User: The target is the serine-protein kinase RsbW from Thermotogota: MTERLSIEFNAIIDHVRVIRGALRSFLRSKEINATQVFDTELALSEAVVNVIKHTYRFEPTQTVYLTILWEPEERACTFLLEDSGKTVSPEKMLSRDLDDLKDHGLGVYIIKSLMDEVTYSPREDGSGNRLTMKKRFRP

The starting nanobody, numbered sequentially, is: QVQLQESGGGLVQAGGSLRLSCKASGILVSFILTTWYRQAPGKERELVALISAGGRPNTVDSVKGRFTISRDNVQNTVYLEMNNLKPEDTAVYYCNAIDRDTWAQYWGQGTQVTVSS

The predicted pose of the binder on its target:
């Protein structure tokens, strides 16, 4: 059956380490090997840092919302990372994602390299942005 | 202690090829995420390619189809194969590694690539 873990936290960089620990424990419980655990932790860490640094500009009172979905038959995780920042058009999101000459583009390339699927969209209620990331784990 | 040693740079004519090597010691290349960066004079350092600890390669759009990153676990080396080189590829190329277990980051010393027209 699908498992769901939802975590809400302030936009404080030190919380990235806590989120990494939680993810590591979760993935270990699914017997995912250390290399795939690291790749997933790194991608999620880069995504969370991007929200804190670029969307929230290090304003610590802002809230980050993370949902982790586990699908046991597919052996896959889906991460929904949501913020309350200003909504941007999908065209502008794609332009930022393709900017390989800027420092903030490094995290996007890492995320895309380590995840099987990466999608930016507005949150359903229009209150911010959603990054959806999916990883399928090999046995 | 972990060290990265780049090699394989040099002078090459436009349209030519080079293969850069990043040999790791003190850690296995299967335990690190390896990234190749480059920096031209007066410009910011930019990512060129990476290979995950799990072995998945990726290259940035500006070099896609010309550069290939690969890994040899027996030689404990990550390679950047650069084909159809252009003068704008002239830069110092650096390898970077992130240890999957400790999250420590390591840099090589860099290797110069110069592409003449």
């Amino acid at each position: 059956m699908t498992e769901r873990l939802s975590i809400e936290f302030n936009a404080i960089i030190d919380h990235v380490r806590v989120i990494r620990g939680a993810l590591r424990s979760f993935l270990r419980s699914k017997e995912i090997n250390a290399t795939q655990v690291f790749d997933t932790e790194l991608a999620l860490s880069e995504a969370v840092v991007n929200v804190i640094k670029h969307t929230y500009r290090f304003e610590p009172t802002q809230t980050v919302y993370l949902t982790i979905l586990w699908e046991p038959e597919e052996r896959a995780c889906t991460f929904l990372l949501e913020d309350s920042g200003k909504t941007v058009s999908p065209e502008k999101m794609l332009s930022r994602d393709l900017d390989d000459l800027k420092d903030h583009g490094l995290g996007v390339y890492i995320i895309k390299s380590l995840m099987d699927e990466v999608t930016y969209s507005p949150r359903e209620d229009g209150s911010g942005n959603r990054l959806t990331m999916k990883k399928r784990f090999r046995p | 202690q972990v060290q990265l040693q780049e090699s394989g740079g040099g002078l090459v004519q436009a349209g030519g090829s080079l293969r850069l090597s990043c040999k790791a010691s003190g850690i296995l290349v299967s335990f690190i995420l390896t990234t190749w960066y480059r920096q031209a004079p007066g410009k910011e350092r930019e990512l060129v390619a990476l290979i995950s600890a799990g072995g998945r390669p990726n290259t940035v759009d500006s070099v896609k189809g010309r550069f290939t990153i690969s890994r040899d676990n027996v030689q404990n080396t990550v390679y950047l194969e650069m084909n159809n080189l252009k003068p704008e590829d002239t830069a110092v190329y650096y390898c970077n590694a992130i240890d999957r277990d400790t999250w420590a980051q390591y840099w090589g010393q860099g290797t110069q690539v110069t592409v003449s027209s």

Model: All structures and binding effects here are computed rather than measured, and may be mistaken.

User: The first round is S52F/G54L in CDR2. Ser52 grazes target Asp39 and Leu114, and Gly54 grazes target Thr35 and Asp39. True or false: this favors binding.

Model: False; it is predicted to disfavor binding strongly. No reliable complex emerges, perhaps because there is little room for bulky groups beside target Asp39. The starting design remains the template.

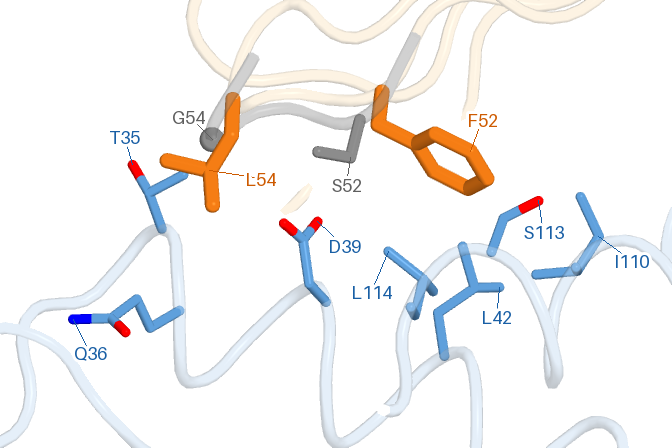
S52F/G54L near target Thr35, Asp39 and Leu114, with old side chains gray, new ones orange and target residues blue. Here and below, any dashes link polar atoms that lie close in one sampled model; some don't hold up in repeat predictions, and the text doesn't count them.

User: Does F31E/G54S/W103Y make the binder stickier? Phe31 in CDR1 has no steady partner, Gly54 skims the target, and Trp103 in CDR3 rests against target Arg20, Phe38, Glu41, Leu42 and Ser45.

Model: Yes, stickier by prediction, and this becomes the template. Binder Ser52, Ser54 and the Ala53 backbone now hydrogen-bond to target Asp39. Tyr103 bonds to target Glu41, and Glu31 brushes target Phe38. The polar network plausibly outweighs contacts lost by binder Leu33 and Arg100.

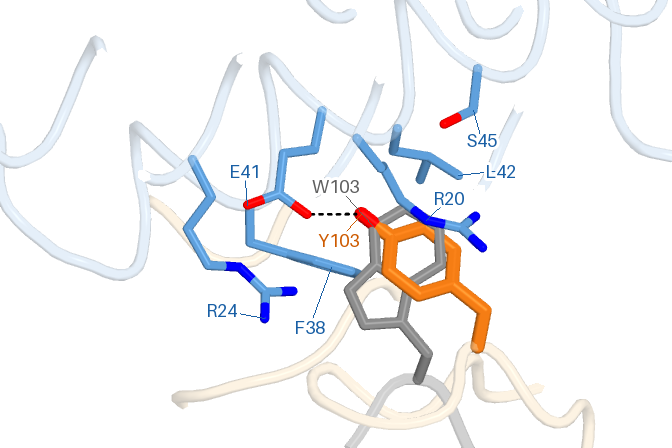
W103Y beside target Arg20, Phe38, Glu41 and Leu42.

User: Tyr103 also lies against target Arg20, Phe38 and Leu42. Would reverting it, Y103W, strengthen the grip?

Model: No, predicted binding stays roughly where it was, so Tyr103 is kept. Tryptophan trades the hydrogen bond for broader packing. Either ring seems to serve, suggesting the previous gain came from F31E, G54S or both.

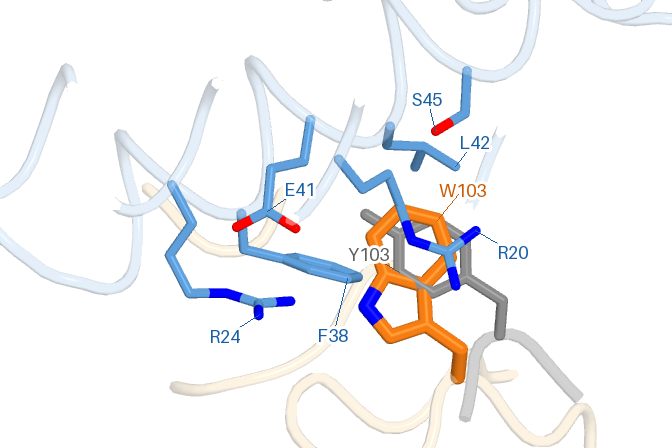
Y103W beside target Phe38, Glu41, Leu42 and Ser45.

User: Is S30H/L33F/L50H an upgrade? In CDR1, Ser30 grazes target Thr35 and Leu33 meets target Leu42. In CDR2, Leu50 sits against target Tyr109, Ile110 and Ser113.

Model: No, a large predicted downgrade, with no dependable binding arrangement. Rings may fit poorly where the two leucines meet the target's helices.

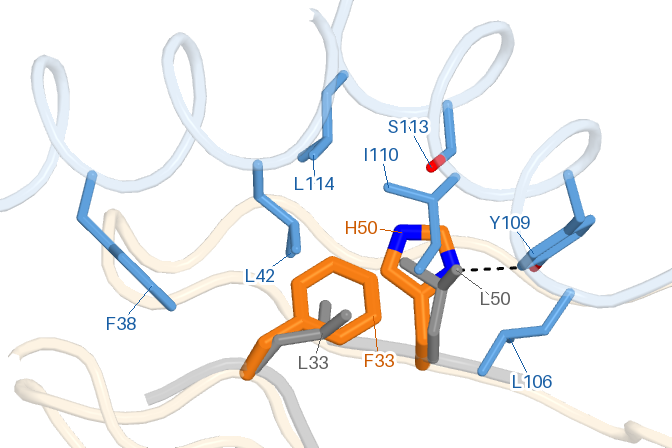
L33F/L50H near target Leu42, Tyr109, Ile110 and Ser113.

User: What happens to affinity with L50P/S54T/N58D, all in CDR2? Leu50 leans on that same helix, Ser54 bonds to target Asp39, and Asn58 bonds to target Tyr109 and Ser113.

Model: Predicted affinity falls sharply, and the binder cannot be placed reliably. Proline could distort the backbone, and aspartate lacks asparagine's hydrogen-bond donor, but the effects cannot be separated.

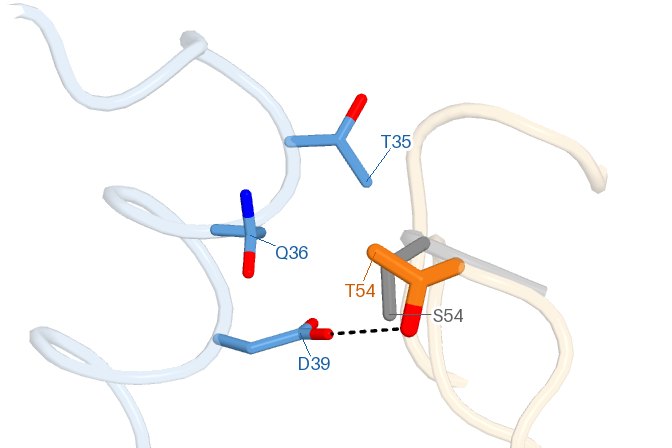
S54T near target Thr35, Gln36 and Asp39.

User: True or false: S52D/I98L/Q105M favors binding. Ser52 bonds to target Asp39. In CDR3, Ile98 contacts target Leu42 and Leu106, while Gln105 has no steady partner.

Model: False; modelled binding is far worse, with no trustworthy complex. One suspect is repulsion between the new Asp52 and target Asp39.

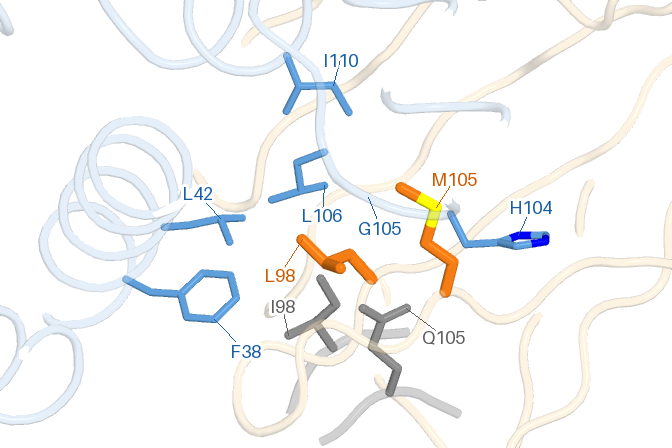
I98L/Q105M near target Leu42, His104 and Leu106.

User: Does R56I/I98L make it stickier? Ile98 sits as before. Arg56 in CDR2 bonds to the target backbone at Ser113 and Leu114 and forms a salt bridge with target Asp116, close to target Lys135.

Model: Yes, it is predicted to be stickier and becomes the template. Ile56 lightly touches target Asp39, Ser113, Leu114 and Lys135, Leu98 keeps target Leu42, and Ser54 gains target Gln36. Relieving repulsion from Lys135 may repay the lost bonds. I98L is evidently tolerable here, though its own contribution is unknown.

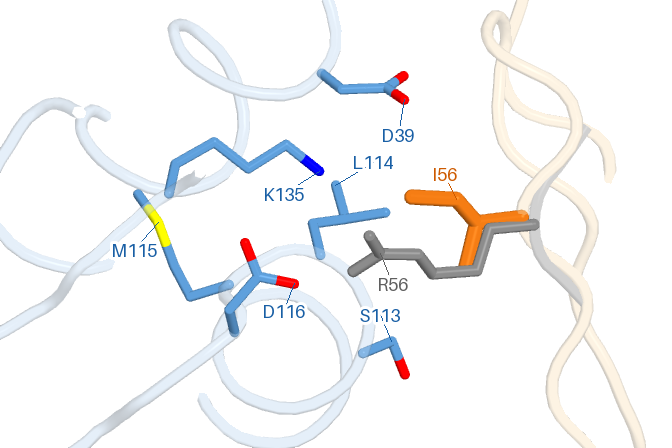
R56I near target Leu114, Asp116 and Lys135.

User: Asn58 both packs against and hydrogen-bonds to target Tyr109 and Ser113. Would N58W strengthen the grip?

Model: No, the modelled grip weakens greatly. Trp58 touches both residues but bonds to neither, and binder Leu50 loses contact with them. Bulk seems a poor substitute for a well-placed amide.

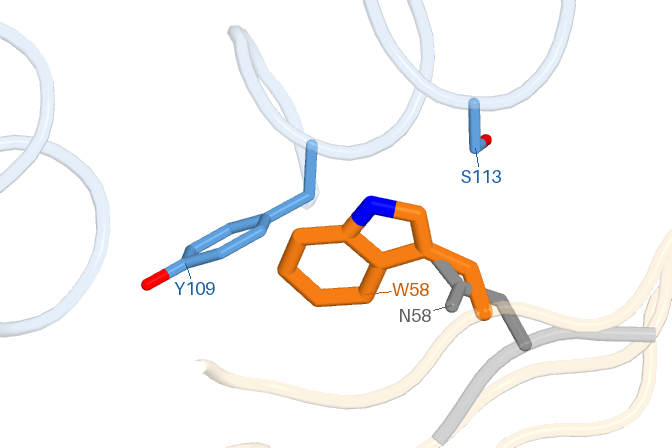
N58W beside target Tyr109 and Ser113.

User: Is I56F/R100M an upgrade? Ile56 has only those light contacts, and Arg100 in CDR3 lies against target Phe38.

Model: No, a steep predicted downgrade, without a convincing complex. Phenylalanine may be too bulky, but there are no contacts to show which mutation is responsible.

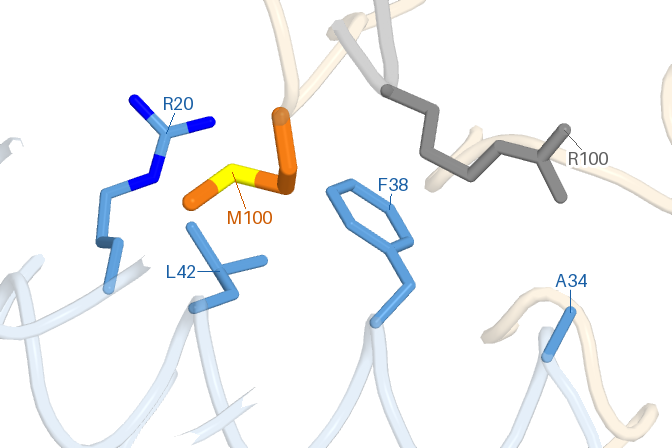
R100M near target Phe38 and Leu42, with the variant overlaid on the template's pose.

User: Leu50 now rests on target Tyr109 and Ser113. What happens to affinity with L50Q?

Model: Computed affinity falls a long way, and the binder's placement becomes uncertain. Burying a polar amide is probably costly here, which could also have hurt the histidine variant.

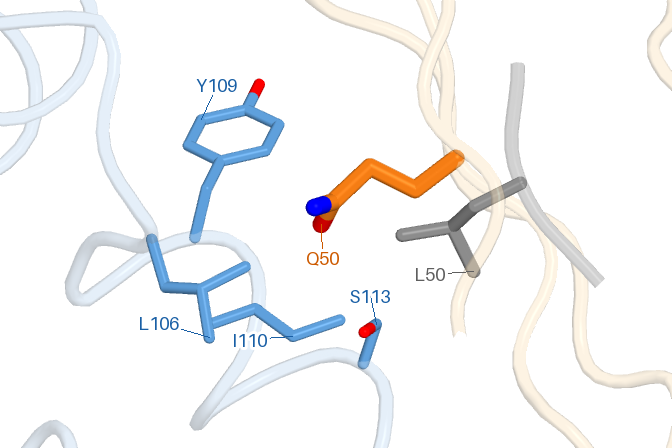
L50Q near target Tyr109, Ile110 and Ser113.

User: True or false: E31S/I56V favors binding. Glu31 only brushes target Phe38, and Ile56 skims the patch around target Leu114.

Model: False; predicted binding is much worse. Neither shorter side chain holds a steady contact, and binder Asn58 loses its bond to target Ser113. Their reach may help seat the binder, though these small losses hardly explain so large a drop.

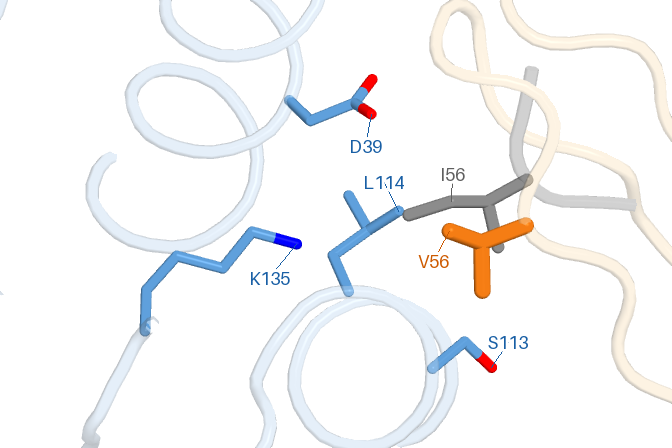
I56V near target Ser113, Leu114 and Lys135.

User: Does S30T/A53K/N58A make it stickier? Ser30 grazes target Thr35. Ala53 in CDR2 nestles against target Thr35 and Phe38, its backbone bonding to Asp39, and Asn58 holds target Tyr109 and Ser113.

Model: No, far less sticky by prediction, with no credible docking. Lysine may crowd a snug site, while alanine cannot make the bonds of Asn58's side chain.

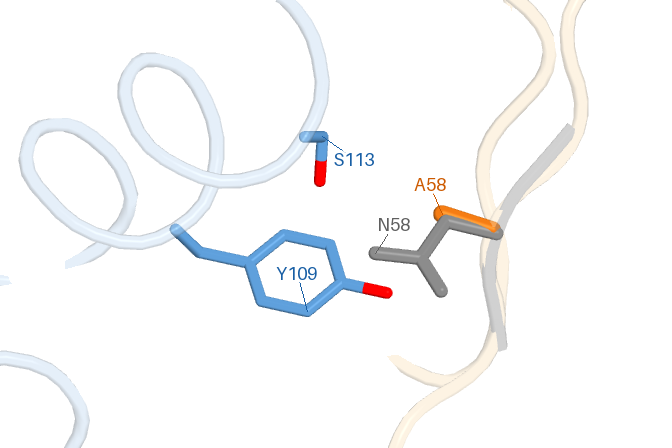
N58A beside target Tyr109 and Ser113, with the variant overlaid on the template's pose.

User: Would N58Y/D101E strengthen the grip? Asn58 has the same partners, and Asp101 in CDR3 just reaches target Arg20.

Model: No, the expected grip is much weaker, and no reliable complex forms. As with tryptophan, a ring replacing Asn58 is the likelier cause, though D101E may contribute.

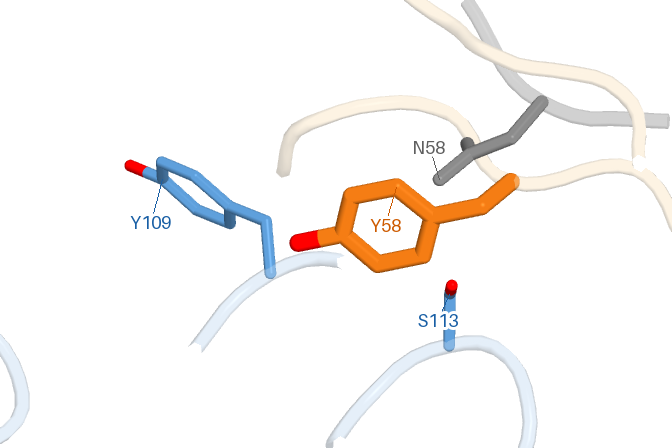
N58Y beside target Tyr109 and Ser113.

User: Leu28 in CDR1 makes no lasting target contact. Is L28I an upgrade?

Model: Yes, a predicted upgrade, and the new template. Ile28 also stays off the target, but binder Ile32 now meets target Phe38, and Tyr103 bonds to target Arg20. The effect looks indirect, perhaps through the shape of CDR1.

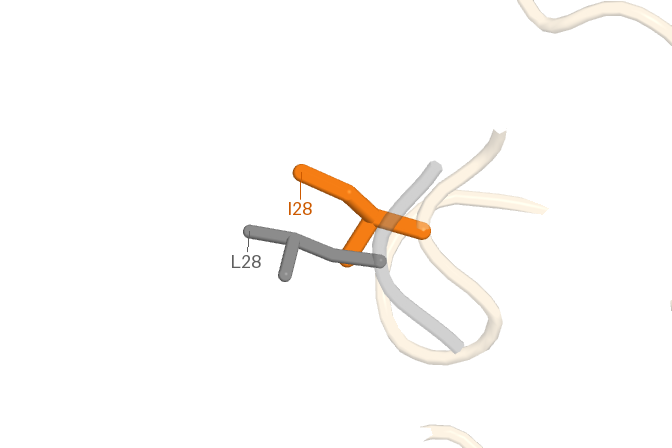
L28I, with no target residue near enough to draw.

User: What happens to affinity with S54I? Ser54 contacts target Thr35 and Gln36, its hydroxyl bonds to target Asp39, and its backbone bonds to target Asp39 and Arg138.

Model: Predicted affinity falls. Ile54 keeps only target Gln36 and the backbone bond to Asp39, while binder Ser52 and Asn58 lose their hydrogen bonds. The small hydroxyl probably helps position CDR2.

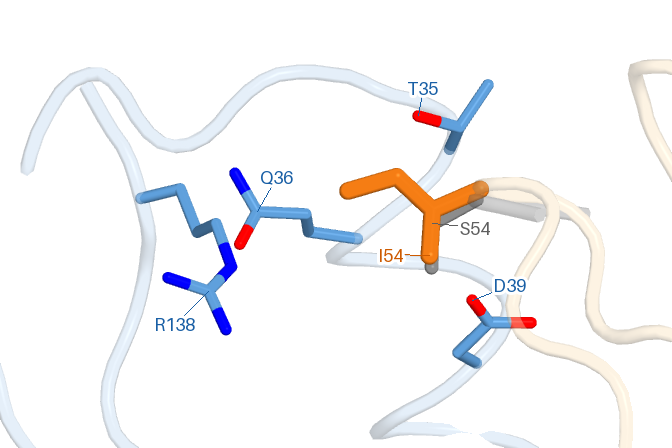
S54I near target Thr35, Gln36, Asp39 and Arg138.

User: Arg100 leans on target Phe38. True or false: R100I favors binding.

Model: False; it is predicted to disfavor binding. Ile100 contacts target Phe38 and Leu42, and binder Asp101 gains salt bridges to target Arg20 and Arg24. However, Ile32 loses target Phe38 and Tyr103 loses target Arg20, which may matter more.

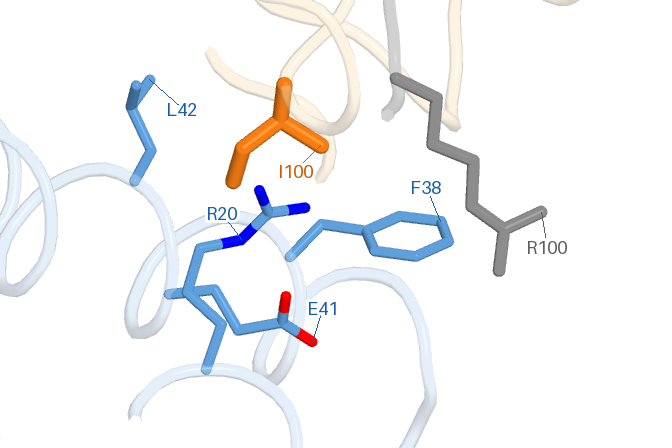
R100I near target Arg20, Phe38 and Leu42, with the old binder overlaid on the new pose.

User: Gln105 now grazes target His104. Does Q105H make the binder stickier?

Model: No, about equally sticky in the prediction, so Gln105 stays. His105 merely brushes target Leu106, suggesting a peripheral position.

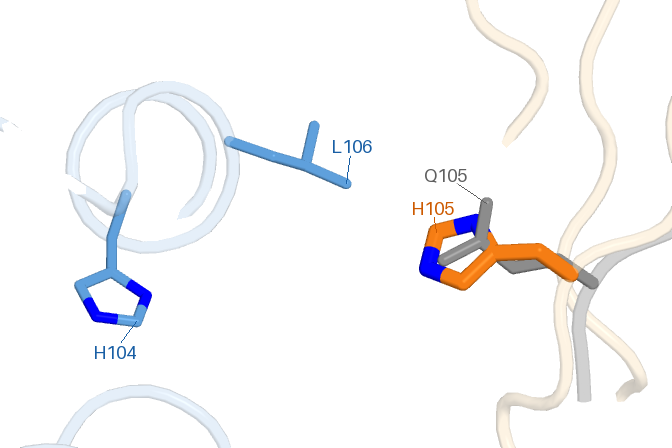
Q105H near target His104 and Leu106.

User: Would I28T/I32V/R100V strengthen the grip? Ile28 has no steady partner, while Ile32 in CDR1 and Arg100 both press on target Phe38.

Model: No, it weakens the predicted grip. Val100 contacts target Phe38 and Leu42, but binder Tyr103 loses both, and neither Thr28 nor Val32 holds a contact. As with R100I, local gains seem to come at the neighbors' expense, though no mutation is isolated.

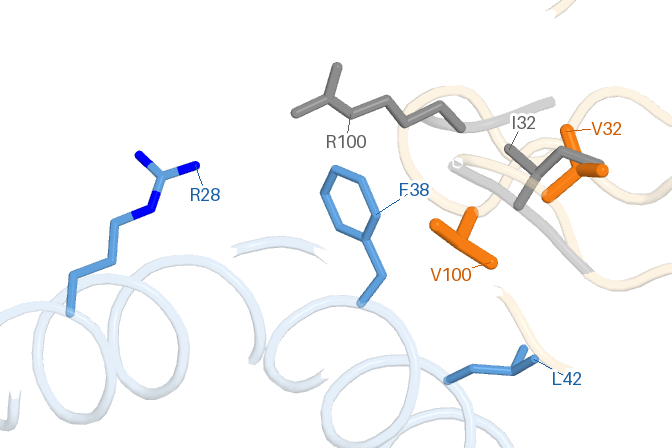
R100V/I32V near target Phe38 and Leu42.

User: Which design comes out best?

Model: The template carrying L28I/F31E/G54S/R56I/I98L/W103Y, which has a confidently modelled interface and is predicted to bind far better than the start: QVQLQESGGGLVQAGGSLRLSCKASGIIVSEILTTWYRQAPGKERELVALISASGIPNTVDSVKGRFTISRDNVQNTVYLEMNNLKPEDTAVYYCNALDRDTYAQYWGQGTQVTVSS

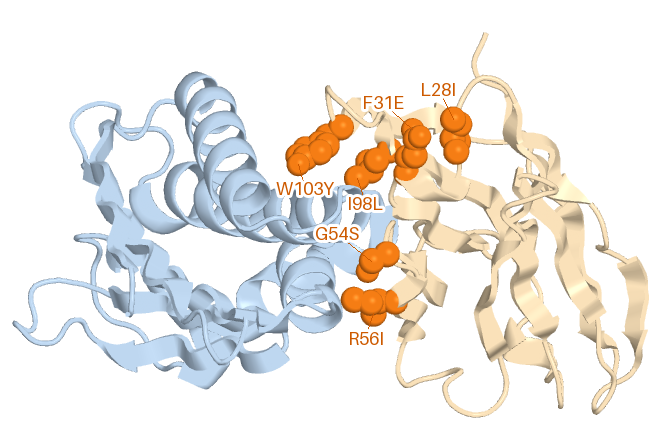
The final complex, with the target pale blue, the binder pale orange and side chains changed from the start as orange spheres.

User: What does this target want from a binder?

Model: The predictions favor covering target Phe38 and Leu42 with binder Ile32, Leu33, Leu98, Arg100 and tyrosine or tryptophan at 103, supported indirectly by Ile28. Around target Asp39 they favor small hydrogen-bonding residues: Ser52, Ser54 and, through its backbone, Ala53. Target Tyr109, Ser113 and Leu114 suit aliphatic Leu50 and Ile56 alongside the amide of Asn58. Binder framework residues 45 to 47 add backbone bonds to target residues 101 to 103.

The predictions disfavor polar groups at binder position 50, replacing Asn58, bulky hydrophobics at 54 and branched ones at 100. With less certainty, since the mutations came in combinations, they also discourage bulk or charge at 52 and 53, and shortening 31 and 56.